The target is 4-vinyl reductase from Clostridia bacterium, possibly just one domain of it.

Target sequence: MGGRSVTAVVGREIGKSLGCMTVEDFLKVLLDLKIGMPEVVEKSERKIVIQLHDCMVCDGMDDVGEMVCDLEGAIIEGALASILNRPVSVKETQCNCNGDGVCEFTATIR

Starting nanobody, numbered sequentially along the chain: QVQLVESGGGLVQAGDSLRLACAASGITFRIYPMGWFRQAPGKEREYIARISWSSRNIYYADSVKGRYTISRDNAKNTAYLQMNSLKPEDTANYYCAAGIVFLPDDEESSFDYWGQGTQVTVSS

Predicted complex (target, then binder):
């Protein structure tokens, strides 16, 4: 069992435990917790794309950065699943730690 | 209590420029995309510009593209609309709006908060 499995379980429980009722509330919580500066750049019935600016994610050379990205993705997954009351799968579709510090997560809603 | 307050409107002549400002309070401004709409007398409201909180995504309606520039200053909680080469057909009440940034079919439904509007009148 790899660290990604534990991170996913922990992250989803954190996301659920936030108790957010709307995507807007969730974005405010991300900002307040200083996880990053969130922006919803796409939203449809089956897809939500969230960027986190000024995120703590490092490039692929840093194991701590990779684990933070996985945790952030899992938190988003748990929170959105709770908000939408539907299964949600999140994956990181961009990670750009140099300069901008932008990480992008794509949530697929089933 | 959320407030969006537009300012900078007025009476100008064709060819003039105006800069509208939209001051926001009661929201976490930096996570909200901002948009501008306008409504001429007897016409439906027109969606004319939008800027994401990061300024990475900007939209302009064809009717204003090349003449209007949307911008924002997150430190001042303010969005701006620079309007150049104004024409009499630009006469309208201008509204700013804030909401979560989406690429939806219905642009008005993407905005949760609206200002009261500021009047721009362009004489020939």
């Amino acid at each position: 069992m790899g660290g990604r499995s534990v991170t996913a379980v922990v992250g989803r429980e954190i996301g659920k435990s936030l108790g957010c009722m709307t995507v807007e509330d969730f974005l405010k919580v991300l900002l307040d917790l200083k996880i990053g500066m969130p922006e919803v750049v796409e939203k449809s019935e089956r897809k939500i794309v969230i960027q986190l600016h000024d995120c703590m994610v490092c490039d692929g050379m840093d194991d701590v950065g990779e684990m933070v990205c996985d945790l952030e993705g899992a938190i988003i997954e748990g929170a959105l699943a709770s908000i939408l009351n539907r299964p949600v799968s999140v994956k990181e579709t961009q990670c750009n730690c140099n300069g901008d510090g932008v990480c992008e997560f794509t949530a697929t809603i089933r | 209590q959320v407030q969006l307050v537009e300012s900078g409107g007025g009476l100008v002549q064709a060819g003039d420029s105006l800069r509208l400002a939209c001051a926001a309070s009661g929201i976490t401004f930096r996570i909200y995309p901002m948009g501008w709409f306008r409504q001429a007398p007897g016409k439906e409201r027109e969606y004319i510009a939008r800027i994401s909180w990061s300024s990475r995504n900007i939209y302009y309606a064809d009717s204003v593209k090349g003449r209007y520039t949307i911008s924002r200053d997150n430190a001042k909680n303010t969005a701006y609309l620079q309007m150049n080469s104004l024409k009499p057909e630009d006469t309208a009440n201008y509204y700013c709006a804030a909401g979560i940034v989406f690429l939806p079919d219905d642009e008005e439904s993407s905005f949760d908060y609206w200002g009261q509007g500021t009047q721009v009148t362009v004489s020939s």

All structures and binding outcomes here are computational estimates, and none has been measured.

## Step 1: position 57

What would you expect from changing the binder's N to R at position 57, in CDR2? The starting design, which is the first parent sequence, has no reliable modelled pose, so N57 has no known partner. Expect weaker binding, likely. The pose stays uncertain, and no contact explains the decline.

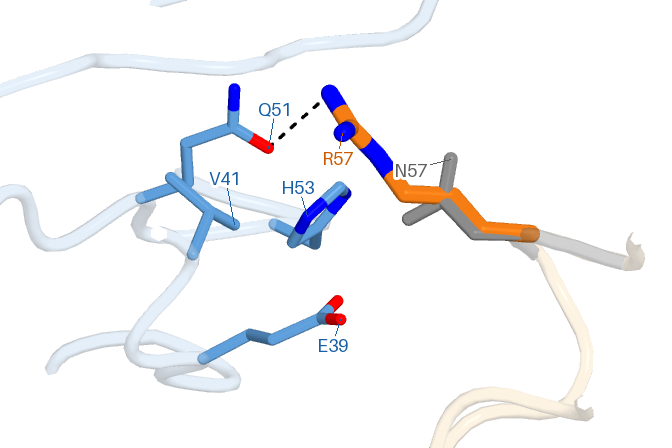
N to R at position 57 near target E39, V41, Q51 and H53, with the old binder overlaid on the new pose (old side chain gray, new orange, target blue). Each close-up shows one of several predicted models, with close polar atoms joined by dashes; only those that persist from model to model count as bonds in the text.

## Step 2: position 54

How would binding shift with S to Y at position 54? This CDR2 serine has no established contact. Predicted binding hardly moves. The added aromatic ring leaves the pose unresolved.

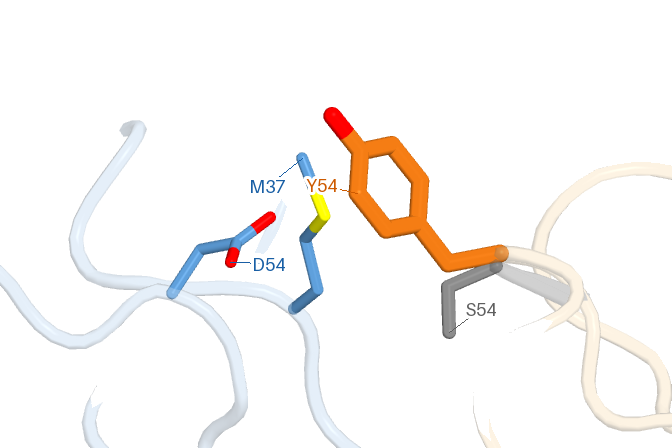
S to Y at position 54, overlaid on the new pose near target M37 and D54.

## Step 3: position 102

Does F to Y at position 102 tighten or loosen the modelled complex? F102 lies in CDR3, with its partners still unknown. The complex loosens. Tyrosine adds only a hydroxyl, and without a dependable pose the cause is unclear.

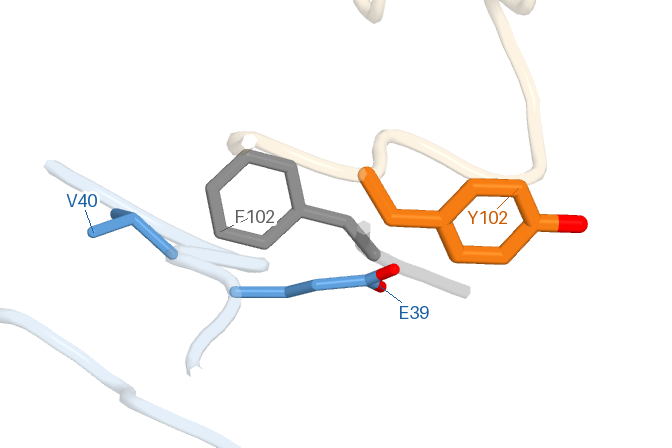
F to Y at position 102, overlaid on the new pose near target E39 and V40.

## Step 4: positions 54 and 101

Is a variant with S to R at position 54 and V to I at position 101 a poorer binder than the parent sequence? Neither S54 in CDR2 nor V101 in CDR3 has a defined contact. Yes, it is predicted to be poorer. No clear pose emerges, and neither change can be singled out.

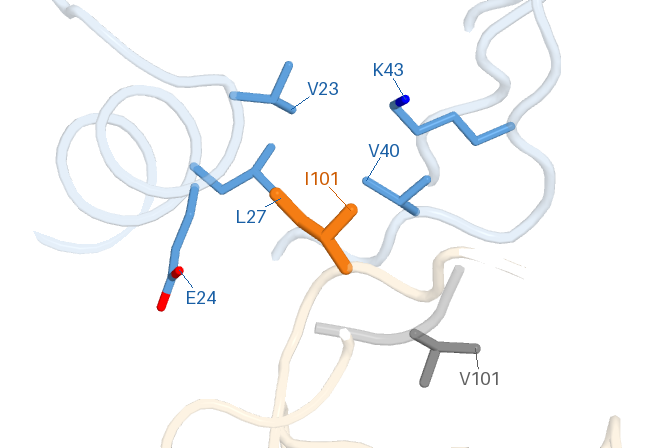
V to I at position 101, overlaid on the new pose near target V23, E24, L27, V40 and K43.

## Step 5: position 32

What would you expect from Y to F at position 32? This CDR1 tyrosine cannot yet be placed against the target. Expect roughly unchanged binding. F32 does rest against E24 on a target helix, but that brings no net gain and the change is set aside.

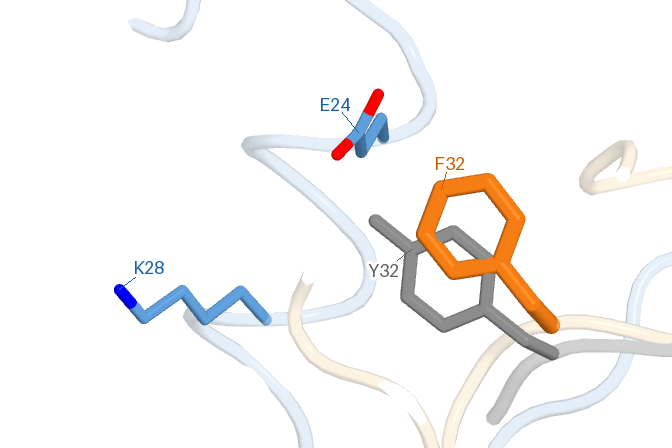
Y to F at position 32, with target E24 and K28.

## Step 6: back to position 57

How would binding respond to N to S at position 57? N57 still has no identifiable partner. The model suggests it would weaken. The shorter polar side chain yields no settled pose, leaving the reason open.

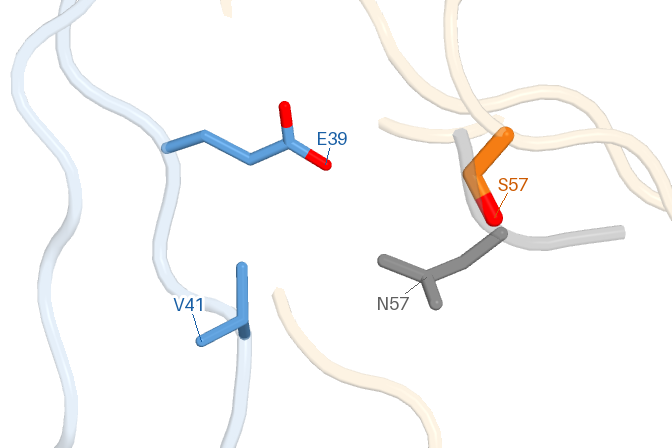
N to S at position 57, with target E39 and V41.

## Step 7: position 53

In the model, does W to H at position 53 tighten or loosen the complex? The contacts of this CDR2 tryptophan are undetermined. It does neither. The new histidine lies against target M37, P38 and E39 and hydrogen-bonds to the P38 backbone. A ring apparently fits here, but the parent sequence stays.

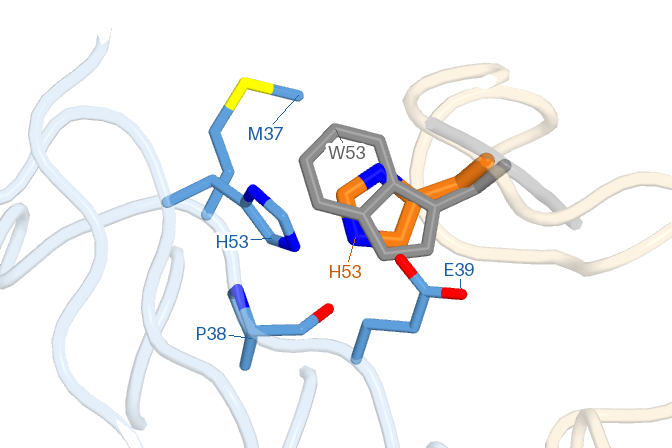
W to H at position 53, with target M37, P38, E39 and H53.

## Step 8: position 101

Does V to L at position 101 make a poorer binder? V101 has no trustworthy placement in the parent sequence. Yes, predicted binding falls. Leucine is longer and branches farther from the backbone, but no firm pose shows whether that matters.

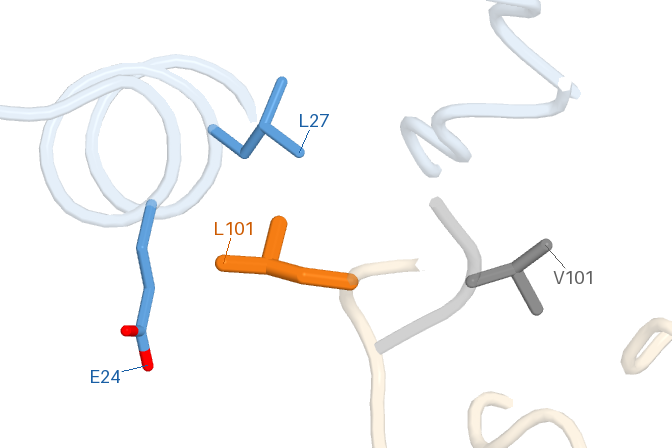
V to L at position 101, overlaid on the new pose near target E24 and L27.

## Step 9: position 52

What would you expect from S to G at position 52? S52, in CDR2, has no assigned contact. Expect about the same binding. Removing the side chain leaves the pose as uncertain as before.

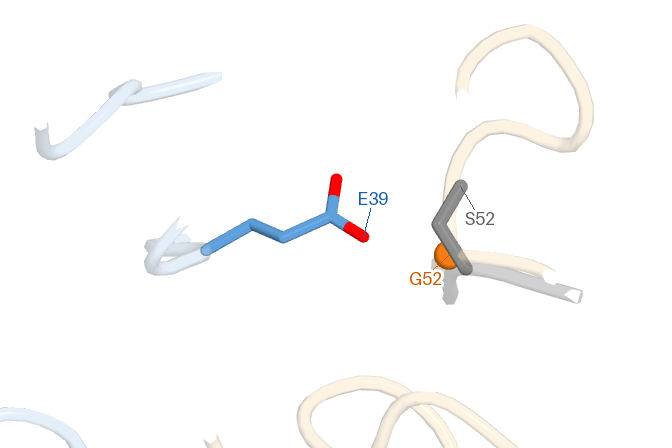
S to G at position 52, with target E39.

## Step 10: back to position 53

How would binding shift with W to R at position 53? W53 still lacks a definite partner. It is predicted to weaken, and no convincing pose appears. Since histidine is tolerated, this position may prefer a ring to a flexible, charged chain.

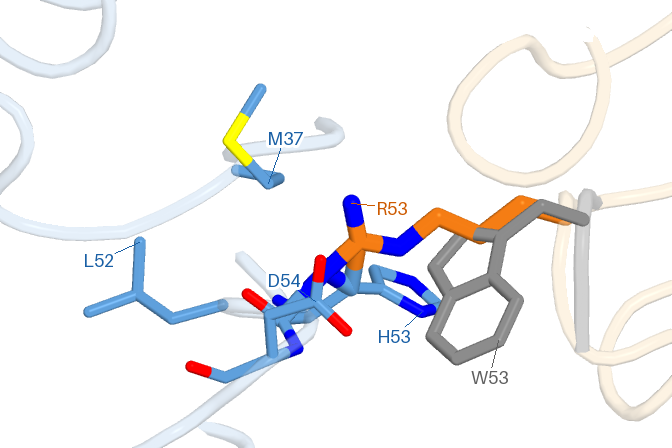
W to R at position 53, overlaid on the new pose near target M37, L52, H53 and D54.

## Step 11: positions 52 and 57

Do S to N at position 52 and N to R at position 57 together tighten or loosen the modelled complex? Neither original residue has a known contact. They tighten it, and this variant becomes the parent sequence.

N52 hydrogen-bonds to E39 on a target strand, while R57 forms a salt bridge with E39 and a hydrogen bond to target Q51. A neutral donor and a positive charge both suit a carboxylate. R57 alone fares worse in step 1, so it seems to need N52, which is untested on its own.

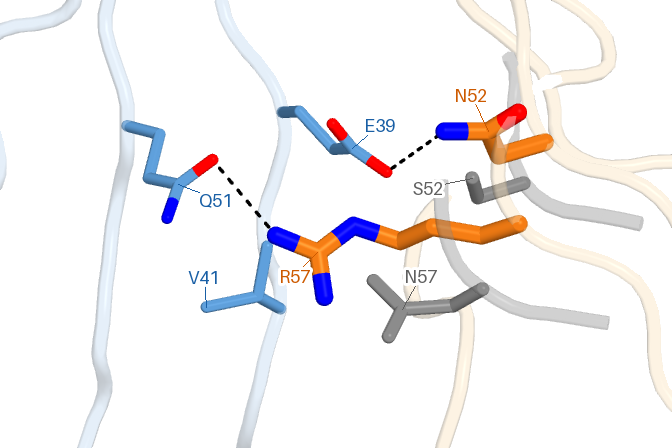
S to N at position 52 and N to R at position 57, with target E39, V41 and Q51.

## Step 12: back to position 32

Is the variant with Y to H at position 32 a poorer binder? In the new parent sequence, Y32 packs against target E24 and hydrogen-bonds to it. No, it is predicted to be better, and the change is kept.

H32 preserves both interactions with a smaller ring. Binder D112 no longer sits close to E24, although binder I100 loses contact with target V23 and L27. Relief of repulsion between the two acidic side chains may outweigh the lost packing.

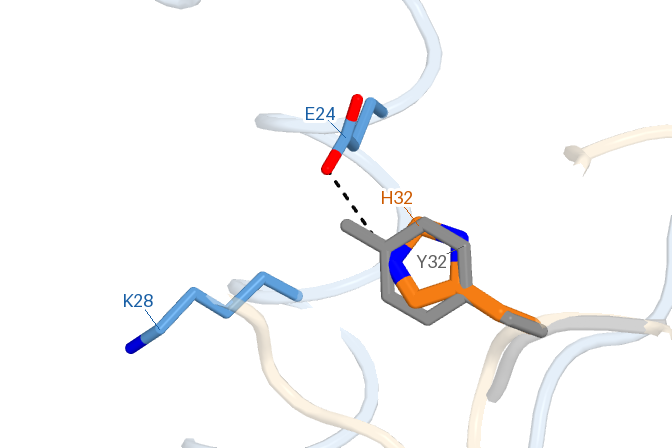
Y to H at position 32, with target E24 and K28.

## Step 13: position 56

What would you expect from R to S at position 56? R56, in CDR2, forms a salt bridge with target D100. Expect stronger binding, probably, so S56 is carried forward.

The serine makes no lasting contact, but binder R30 now packs against target M37, and binder V101 against target E42. Giving up the salt bridge may let the loops settle better along the target's strands.

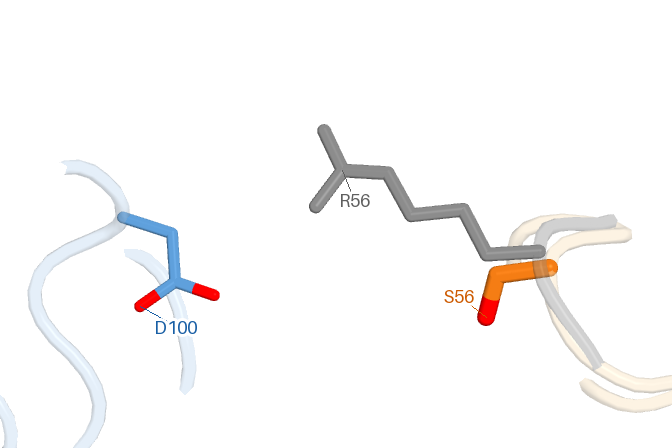
R to S at position 56, with target D100.

## Step 14: back to position 52

How would binding shift with N to S at position 52, restoring the starting residue? N52 hydrogen-bonds to target E39. Predicted binding weakens sharply, so N52 stays.

The binder loses its defined pose even with R57 present. Serine is probably too short to hold E39 as asparagine does, which supports a central role for N52 in step 11.

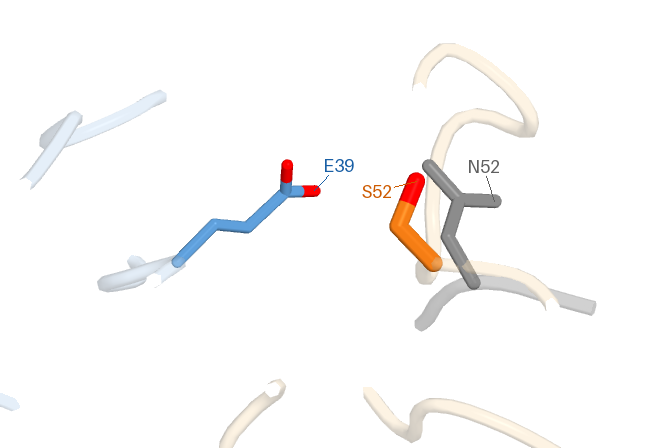
N to S at position 52, with target E39.

## Step 15: back to position 54

Does S to D at position 54 tighten or loosen the modelled complex? S54 makes no consistent contact with the target. The complex is essentially unchanged, and the parent sequence stands. The aspartate finds no partner either, so its charge probably lies clear of the interface.

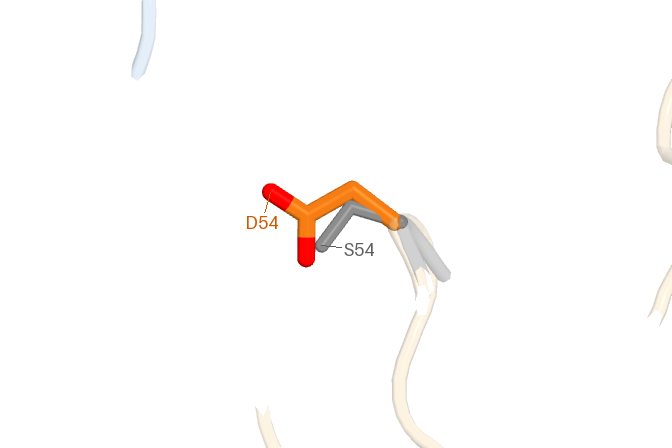
S to D at position 54, with no target residue close enough to draw.

## Step 16: position 110

Does S to L at position 110 give a poorer binder? S110, in CDR3, has no regular partner on the target. No, the two are about equivalent in the model, and the change is dropped. Leucine also stays off the target, and a new contact between binder I31 and target K28 brings no evident benefit.

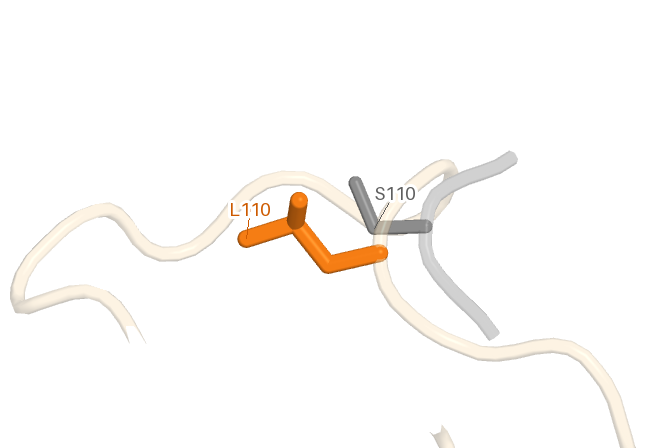
S to L at position 110, with no target residue close enough to draw.

## Step 17: position 103

What would you expect from L to G at position 103? This CDR3 leucine has no persistent target contact. Expect stronger binding, probably, and G103 joins the parent sequence.

The glycine only grazes target V41. Binder I31 gains contact with target K28, but it does so in step 16 too, without benefit. Perhaps shedding bulk and freeing the backbone helps CDR3 lie along the target strand.

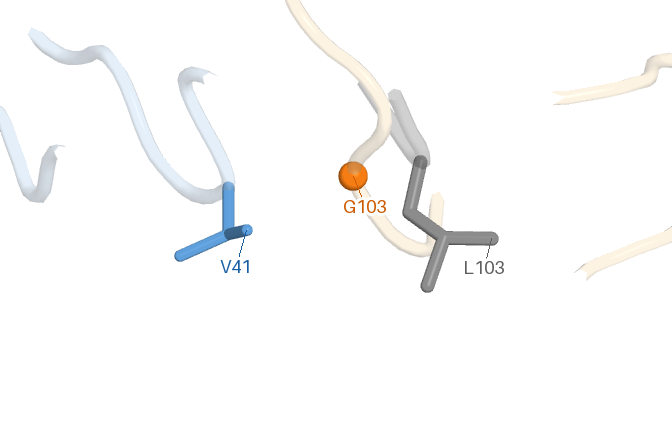
L to G at position 103, with target V41.

## Step 18: positions 53 and 113

How would binding shift with W to T at position 53 and Y to N at position 113? W53 packs against target M37, E39 and H53 and hydrogen-bonds to E39. Y113, in CDR3, packs against target E24 and hydrogen-bonds to it. Predicted binding drops steeply, and neither change is kept.

T53 hydrogen-bonds to E39, including through the backbone, but loses the ring's packing, while N113 no longer engages the target. Binder I31 trades target M37 for L31, and binder N52 gains packing against E39. Losing two aromatic surfaces plausibly explains the drop, though their shares cannot be separated.

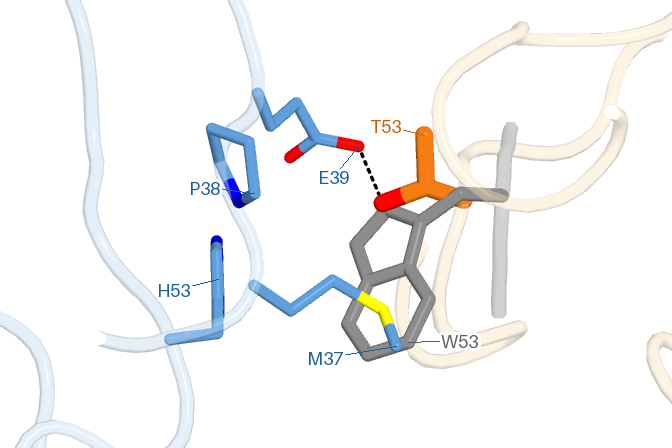
W to T at position 53, with target M37, P38, E39 and H53.

## What does this target want from a binder?

The best design is the one from step 17, carrying H32, N52, S56, R57 and G103. It has a confidently modelled interface and is predicted to bind far better than the start.

Its sequence: QVQLVESGGGLVQAGDSLRLACAASGITFRIHPMGWFRQAPGKEREYIARINWSSSRIYYADSVKGRYTISRDNAKNTAYLQMNSLKPEDTANYYCAAGIVFGPDDEESSFDYWGQGTQVTVSS

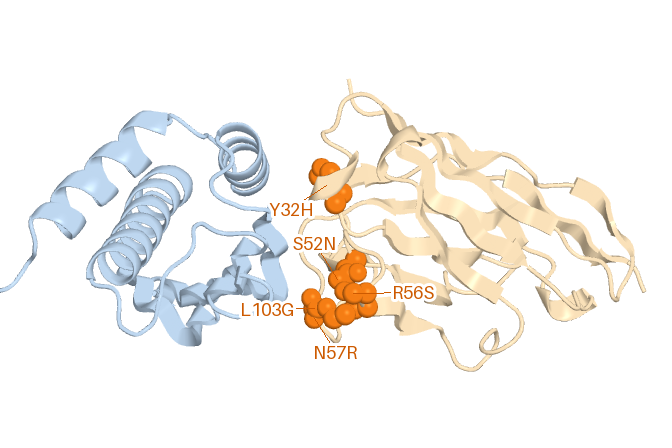
The final complex, with the target pale blue, the binder pale orange and the changed side chains as orange spheres.

The predictions favor surrounding two target glutamates with hydrogen-bond donors and rings. E39 is held by the binder's N52, W53 and positively charged R57, with W53 also covering target M37 and H53. E24 is held by the binder's H32 and Y113, each supplying packing and a hydrogen bond.

Around these, the binder's T28 and I31 meet target K28, and its R30 and I31 meet M37. In CDR3, hydrophobic I100 packs against target V23, E24 and K43, and V101 against V40, E42 and K43, while F102 pairs backbone to backbone with V40. Small residues are favored at binder positions 56 and 103, and the changes tried singly at 54 and 110 matter little.

The predictions argue against shortening N52 to serine, removing the rings at 53 and 113 together, or keeping R56 just for its salt bridge. Acidic side chains near target E24 may also be unfavorable. Single changes giving R53, S57, L101 or Y102 fare worse too, though only in a binder that has no settled pose.